# Substitutions in a minibinder against an Aerococcus pathogenicity island protein

The binder covers a mixed surface on its target, a pathogenicity island protein from Aerococcus. A short helix exposes isoleucine, valine and methionine side chains, with acidic residues and polar loops alongside. The binder has 94 residues and meets this surface with helices, strands and loops.

Target sequence: MSNQRLIKNEIANKLKELNHLSFCDIEDIFERFEFDFIKVGTGISFPSNPNVILWTGWNSEATTLLVEVIGEYQLSFKSTEKIVYMVDGKVLPMPLARGFEYPYKTEHWLPTIIVPA

Starting binder sequence: MSEEEIERLRREAAEYSREFIEEQERKVESLRLEGDEAVIRLKDGRVIRRPIRRPEGLIAYALHLAYFNPEEVKELISKSPKARAILRAFLRSR

Predicted complex (target, then binder):
Amino acid sequence: MSNQRLIKNEIANKLKELNHLSFCDIEDIFERFEFDFIKVGTGISFPSNPNVILWTGWNSEATTLLVEVIGEYQLSFKSTEKIVYMVDGKVLPMPLARGFEYPYKTEHWLPTIIVPA
Amino acid sequence: MSEEEIERLRREAAEYSREFIEEQERKVESLRLEGDEAVIRLKDGRVIRRPIRRPEGLIAYALHLAYFNPEEVKELISKSPKARAILRAFLRSR
Repeated sequence: MSNQRLIKNEIANKLKELNHLSFCDIEDIFERFEFDFIKVGTGISFPSNPNVILWTGWNSEATTLLVEVIGEYQLSFKSTEKIVYMVDGKVLPMPLARGFEYPYKTEHWLPTIIVPA
Repeated sequence: MSEEEIERLRREAAEYSREFIEEQERKVESLRLEGDEAVIRLKDGRVIRRPIRRPEGLIAYALHLAYFNPEEVKELISKSPKARAILRAFLRSR
């Protein structure tokens, strides 16, 4: 079983255990499987709204893996509160977004979790 | 940790970003540690459970306690030598 398949399986298993995942949860999985996910200066934006930033610092391989997991397991993004990421231990240094569809002129962070669709 | 170190945590919490403190007051009813999970009760009724796995998360929890419920910092430290060590290292880095 490929390392990426093992990572996807673990993401799915953790989602069953926790009922939601933060990007920090997924980074912990990447670290456990020694998967190289880091690229400074990158961002993951909501597809229809490029100034709504969901997360940062992932390389293209990690972002692609997440997109595949979302499709394979029929997952979705859901907004959450900054306190979740404060407790997780990593917050983004930018203003908070009000929602996925607000048309900002500058980058705004929408604290986001992955949930079953 | 000594009483002096706990007081330093309270000063660090008071110097924590105003945005963090204001969000806590606006949205959070309570933040409790149950085992290794933070239990976040929001004023709108939601309850969110998050494992604390990173030192930064424990520091955030301790700063919350130091600001809102300083007596509970002593309980955290007494029950967790790991928490005590992380918080002392945090204070030395400041």

All structures and effects on binding here are computed predictions, not measurements. Each design makes substitutions in the parent sequence, meaning the best binder so far.

## The acidic patch and the neighbouring valines

R50H replaces an arginine that forms salt bridges with target Asp25 and Asp88, hydrogen-bonds to His20 and Ser22, and rests against Val84. The variant's predicted grip loosens, and it is dropped. Binder His50 hydrogen-bonds to target His20 and Asp88, but the salt bridges disappear, probably because histidine is shorter and mostly neutral.

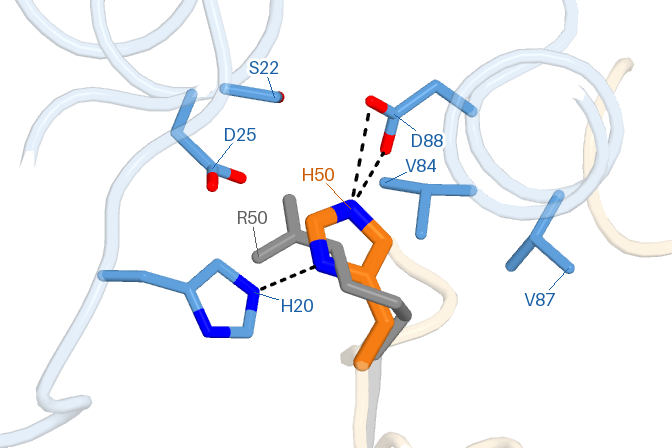
R50H, with the old side chain in gray, the new in orange, and target His20, Ser22, Asp25, Val84, Val87 and Asp88 in blue. The close-ups each come from a single predicted structure, whose polar contacts are dashed; the description keeps to bonds found in a majority of the models.

R53K changes a loop arginine paired with target Asp25 and Asp28. The variant should bind about as well as the parent sequence, which stays. Lysine keeps the salt bridges, suggesting that either positive side chain serves here.

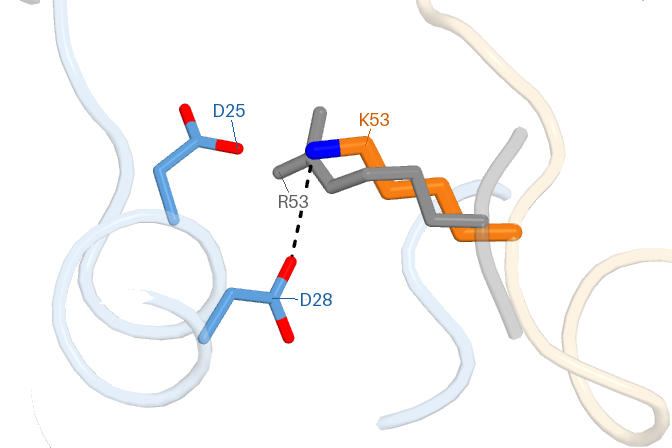
R53K beside target Asp25 and Asp28.

A38P alters a strand alanine lying against target Val87, and R54K a loop arginine paired with target Glu27 and Asp28. According to the structural model, the pair sharply decreases binding and is discarded. No reliable binding arrangement emerges. Proline may disrupt the strand's backbone hydrogen bonding, though neither substitution is tested alone.

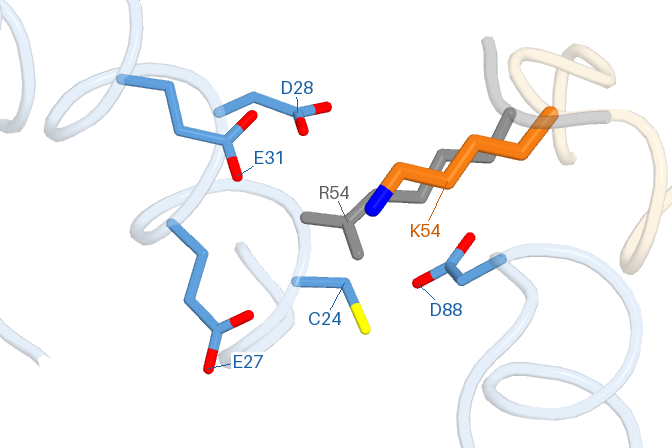
R54K near target Glu27, Asp28, Glu31 and Asp88.

E25R and Y61V change helix residues that have no consistent contact with the target. Predicted affinity goes up, and this design becomes the parent sequence. Binder Val61 now meets target Val87, while binder Arg25 makes no steady contact. Binder Leu31 and Leu42 also reach target Ile83 and Glu81, respectively. The compact valine may let the surfaces settle together, but its effect cannot be separated from E25R.

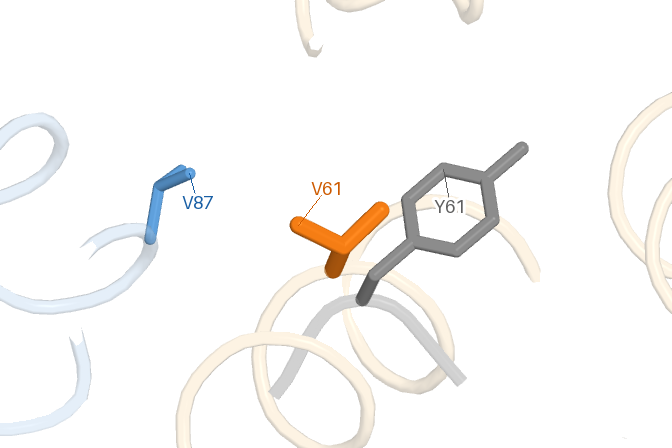
Y61V beside target Val87.

F20L replaces a helix phenylalanine resting on target Met86, and R54Y the arginine paired with target Asp28. The modelled grip loosens greatly, so neither is kept. Binder Leu20 still contacts target Met86, but binder Tyr54 only grazes the acidic patch. Losing the positive charge is a plausible cause, as is the smaller side chain at position 20.

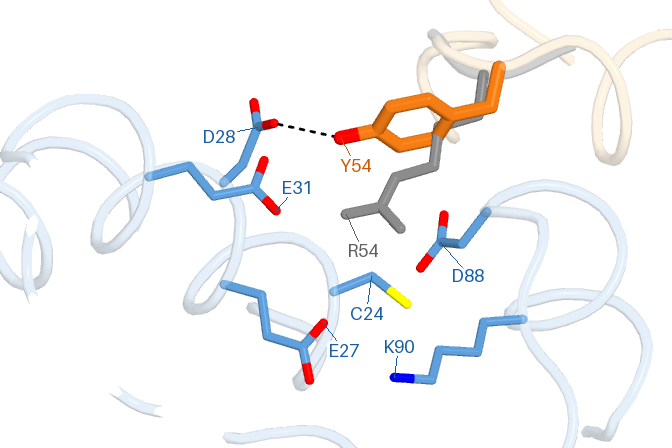
R54Y near target Asp28, Glu31, Asp88 and Lys90.

## Around target Glu81 and the hydrophobic helix

The next design combines A38N, L42Q, R46E and I52K. Binder Ala38 contacts target Val87, which binder Ile52 only brushes; binder Leu42 lies against target Glu81, with which binder Arg46 forms a salt bridge. The variant should bind far less tightly than the parent sequence and is dropped. Its placement on the target is uncertain. Likely liabilities are an acid facing Glu81 and polar groups replacing hydrophobic ones.

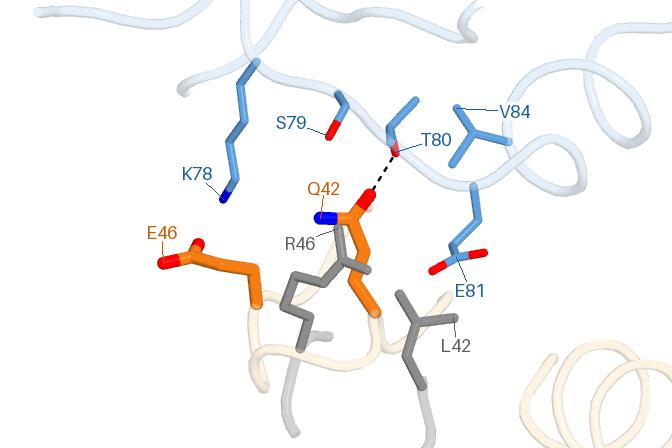
L42Q and R46E near target Lys78, Thr80, Glu81 and Val84.

F20V, Q24L, R50K and R54H come together. Binder Phe20 contacts target Met86, binder Gln24 grazes target Ile83, and the arginines engage the acidic patch. In the structural model, binding decreases steeply, and the parent sequence stands. Binder Lys50 keeps its salt bridges but loses target His20 and Val84, while binder His54 lacks the bridge to target Asp28. These losses may outweigh the new packing of binder Leu24 against target Ile83 and Met86.

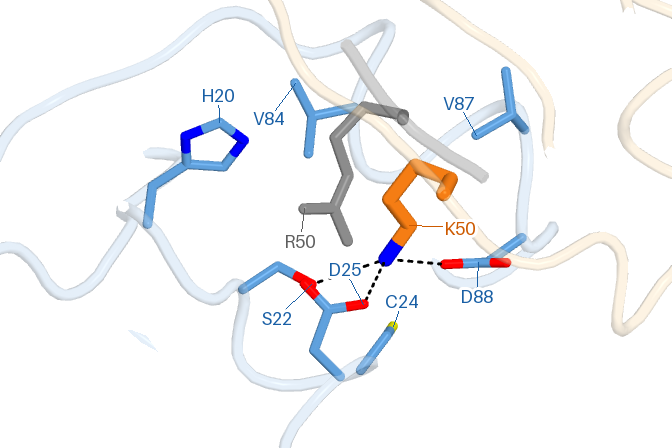
R50K among target His20, Ser22, Asp25, Val84, Val87 and Asp88.

E23R, L31A, L42F and R50Q alter, in order, a glutamate skimming target Leu96, leucines against target Ile83 and Glu81, and the arginine spanning target Asp25 and Asp88. Predicted affinity is far down, and the design is set aside. The binder cannot be placed with confidence. Removing the charge at position 50 is a reasonable suspect, given R50H.

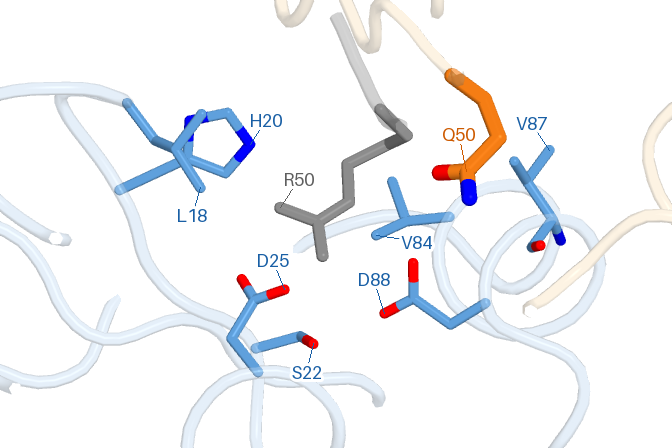
R50Q, overlaid on the parent's pose, near target His20, Ser22, Asp25 and Asp88.

I77L changes a residue in the binder's third helix with no steady target contact. The predicted grip neither tightens nor loosens appreciably, and isoleucine stays. Leucine also remains off the interface, which probably explains the tolerance, although binder Val28 picks up a contact with target Ile83.

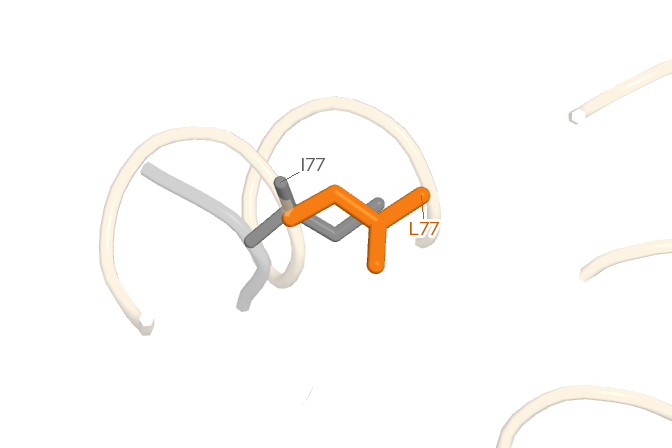
I77L, with no target residue close enough to draw.

A38L enlarges the strand alanine that sits against target Val87. The variant should bind less tightly than the parent sequence and is not kept. Despite its size, leucine hardly reaches Val87, and binder Leu42 loses target Glu81. The site seems to suit a small side chain, with extra bulk shifting the strand's fit.

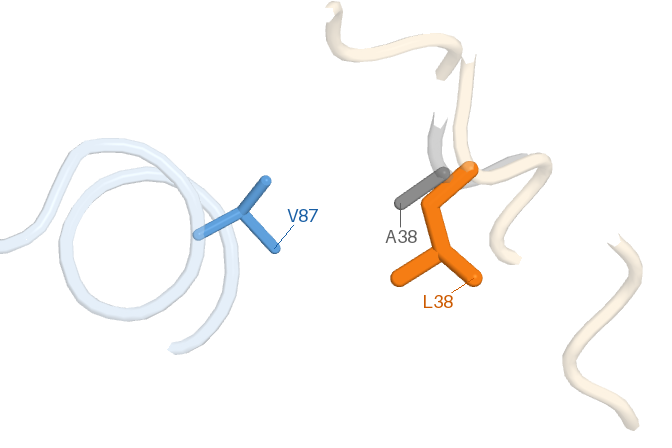
A38L beside target Val87.

F20D, L42F, R53K and V73L are made together. Binder Phe20 contacts target Met86, binder Leu42 meets target Glu81, and binder Arg53 pairs with target Asp25 and Asp28; binder Val73 has no steady partner. According to the structural model, binding increases, and all four enter the parent sequence. Binder Asp20 forms a salt bridge with target Lys82, and binder Phe42 covers target Glu81 and Ile83, although binder Leu31 slips from Ile83. Binder Lys53 retains only target Asp28. The new charge pair and broader aromatic contact may both help, but neither is isolated.

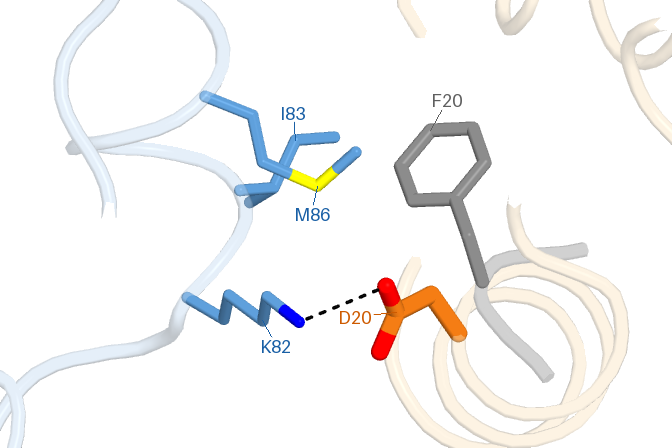
F20D near target Lys82, Ile83 and Met86.

Q24I replaces a glutamine now resting on target Ile83, and F42V the ring covering target Glu81 and Ile83. Predicted affinity is roughly flat, so the parent sequence stays. Binder Ile24 contacts target Ile83 and Met86, whereas binder Val42 only grazes target Glu81. A packing gain at one site may offset a loss at the other.

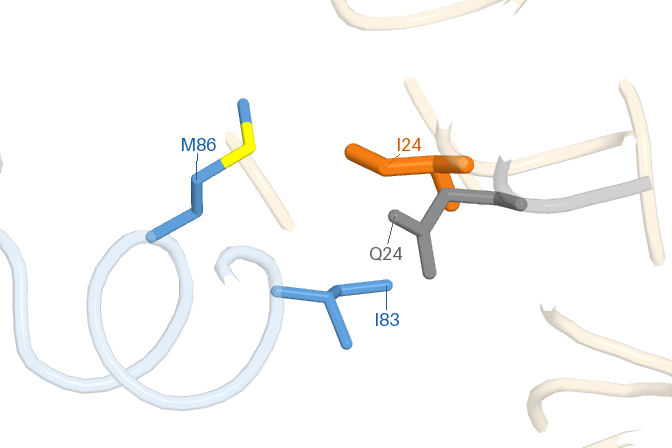
Q24I beside target Ile83 and Met86.

## The interface rim and the helices behind it

K74E reverses a charge on the binder's third helix, at a position without consistent target contact. The modelled grip is essentially unchanged, and lysine is retained. Glutamate finds no partner either, so charge here probably matters little to the interface.

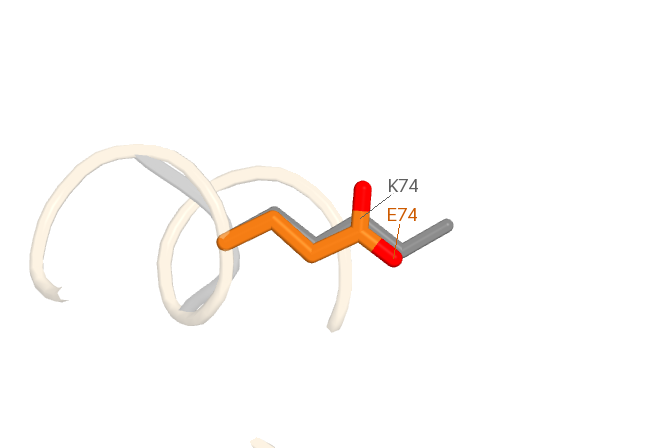
K74E, with no target residue close enough to draw.

L31F, A38M, K53M and E56R change residues that respectively brush target Ile83, contact Val87, pair with Asp28 and lie against Gly89. The variant should bind far less tightly than the parent sequence and is discarded. Each new side chain touches the target, but binder Met53 rests on target Asp88 without a salt bridge. The lost charge pair and added bulk at position 38 are plausible causes.

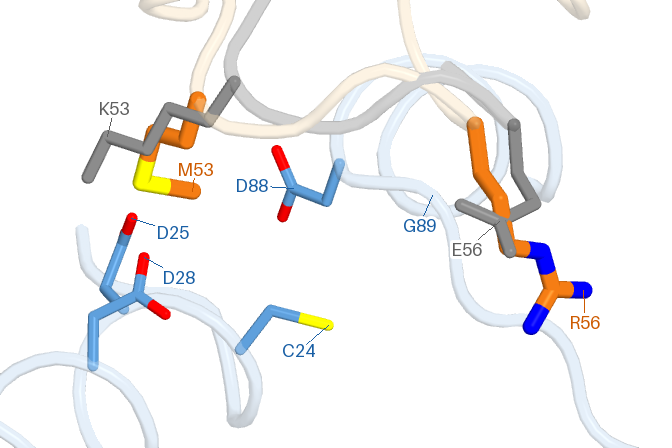
K53M and E56R near target Asp25, Asp28, Asp88 and Gly89.

Q24L changes the glutamine on target Ile83, and G57I a helix glycine lightly touching target Met86, Val87 and Gly89. The structural model shows a large decrease in binding, and both are dropped. Binder Leu24 contacts target Ile83 and Met86, and binder Ile57 meets target Gly89. However, binder Ala38 and Arg50 lose target Val87, and binder Arg54 loses its bridge to target Asp28. Isoleucine may wedge the surfaces out of register.

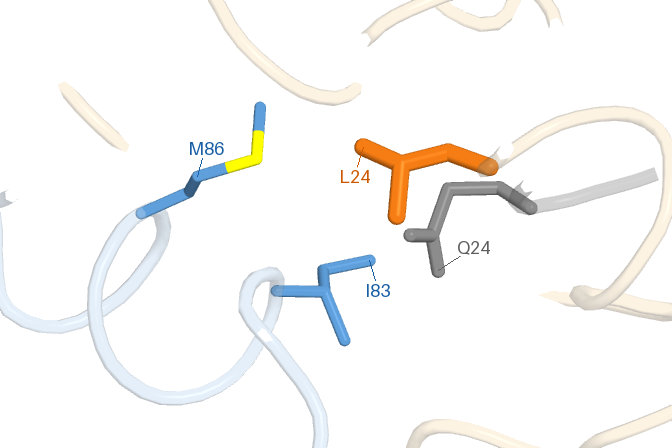
Q24L beside target Ile83 and Met86.

D20E, R46F, R49P and A60D alter residues that respectively pair with target Lys82, pair with Glu81, graze His20 and contact Met86. Predicted affinity goes down, and the parent sequence stands. Binder Glu20 preserves its salt bridge, but binder Phe46 trades target Glu81 for Lys78 and Ile113. Binder Pro49 meets target His20, and binder Asp60 puts a charge against hydrophobic target Met86. That mismatch, the lost bridge or proline in a strand could each contribute.

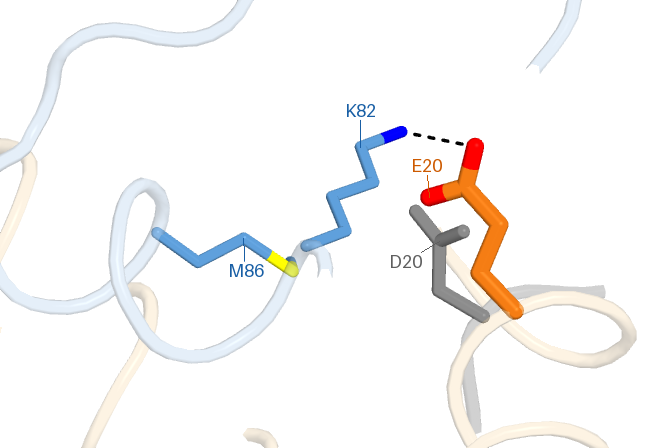
D20E beside target Lys82 and Met86.

D20K and K27E reverse charges paired with target Lys82 and Glu81, while E56M and G57A, in the same design, alter residues next to target Gly89. The predicted grip loosens greatly, and none is kept. Binder Lys20 and Glu27 now sit near like charges, which probably accounts for part of the loss. Binder Met56 has no steady contact, and binder Ala57 meets target Asp88.

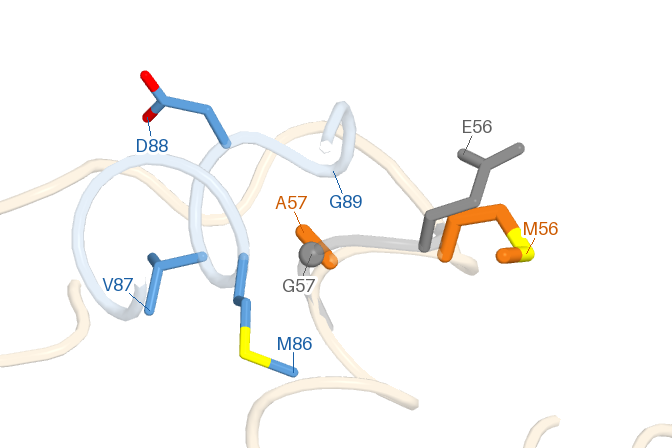
G57A and E56M near target Met86, Val87, Asp88 and Gly89.

L87V shortens a leucine in the binder's fourth helix that has no consistent target contact. The variant should bind more tightly than the parent sequence and is carried forward. The new valine also stays off the interface. Elsewhere, binder Asp20 gains target Met86 as binder His64 loses it, and binder Ile48 reaches target His20. These contacts do not clearly explain the gain.

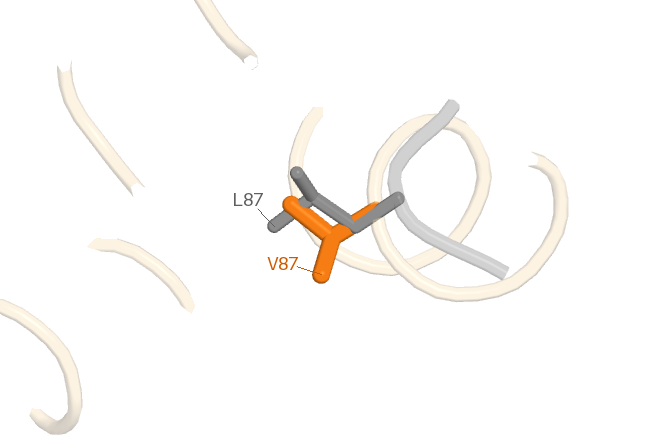
L87V in the binder, with no target residue close enough to draw.

## The whole interface

The best design carries F20D, E25R, L42F, R53K, Y61V, V73L and L87V. It is predicted to bind far better than the start, with a confidently modelled interface.

Final binder sequence: MSEEEIERLRREAAEYSREDIEEQRRKVESLRLEGDEAVIRFKDGRVIRRPIKRPEGLIAVALHLAYFNPEELKELISKSPKARAIVRAFLRSR

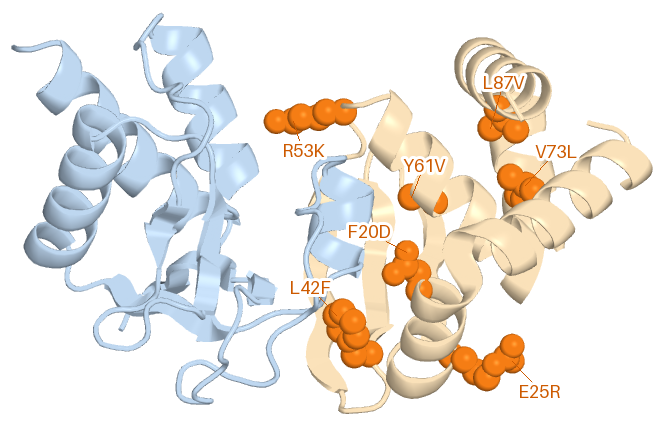
The final complex, with the target pale blue, the binder pale orange and side chains that differ from the start as orange spheres.

The predictions favor close hydrophobic packing bordered by complementary charges. Binder Arg50 spans target Asp25 and Asp88 while hydrogen-bonding to His20 and Ser22. Arginine at binder position 54, and lysine or arginine at 53, face target Asp28. Binder Lys27 and Arg46 pair with target Glu81, and binder Asp20 with target Lys82.

Over the hydrophobic helix, the favored design sets compact binder Ala38 and Val61 against target Val87, binder Ala60 against target Met86, and binder Phe42 against target Ile83. The predictions argue against bulk at binder position 38 and against removing the charge at 50. Less certainly, since the evidence comes from combined substitutions, they also disfavor enlarging binder Gly57, putting proline in the strands, and neutralizing or reversing the other paired charges.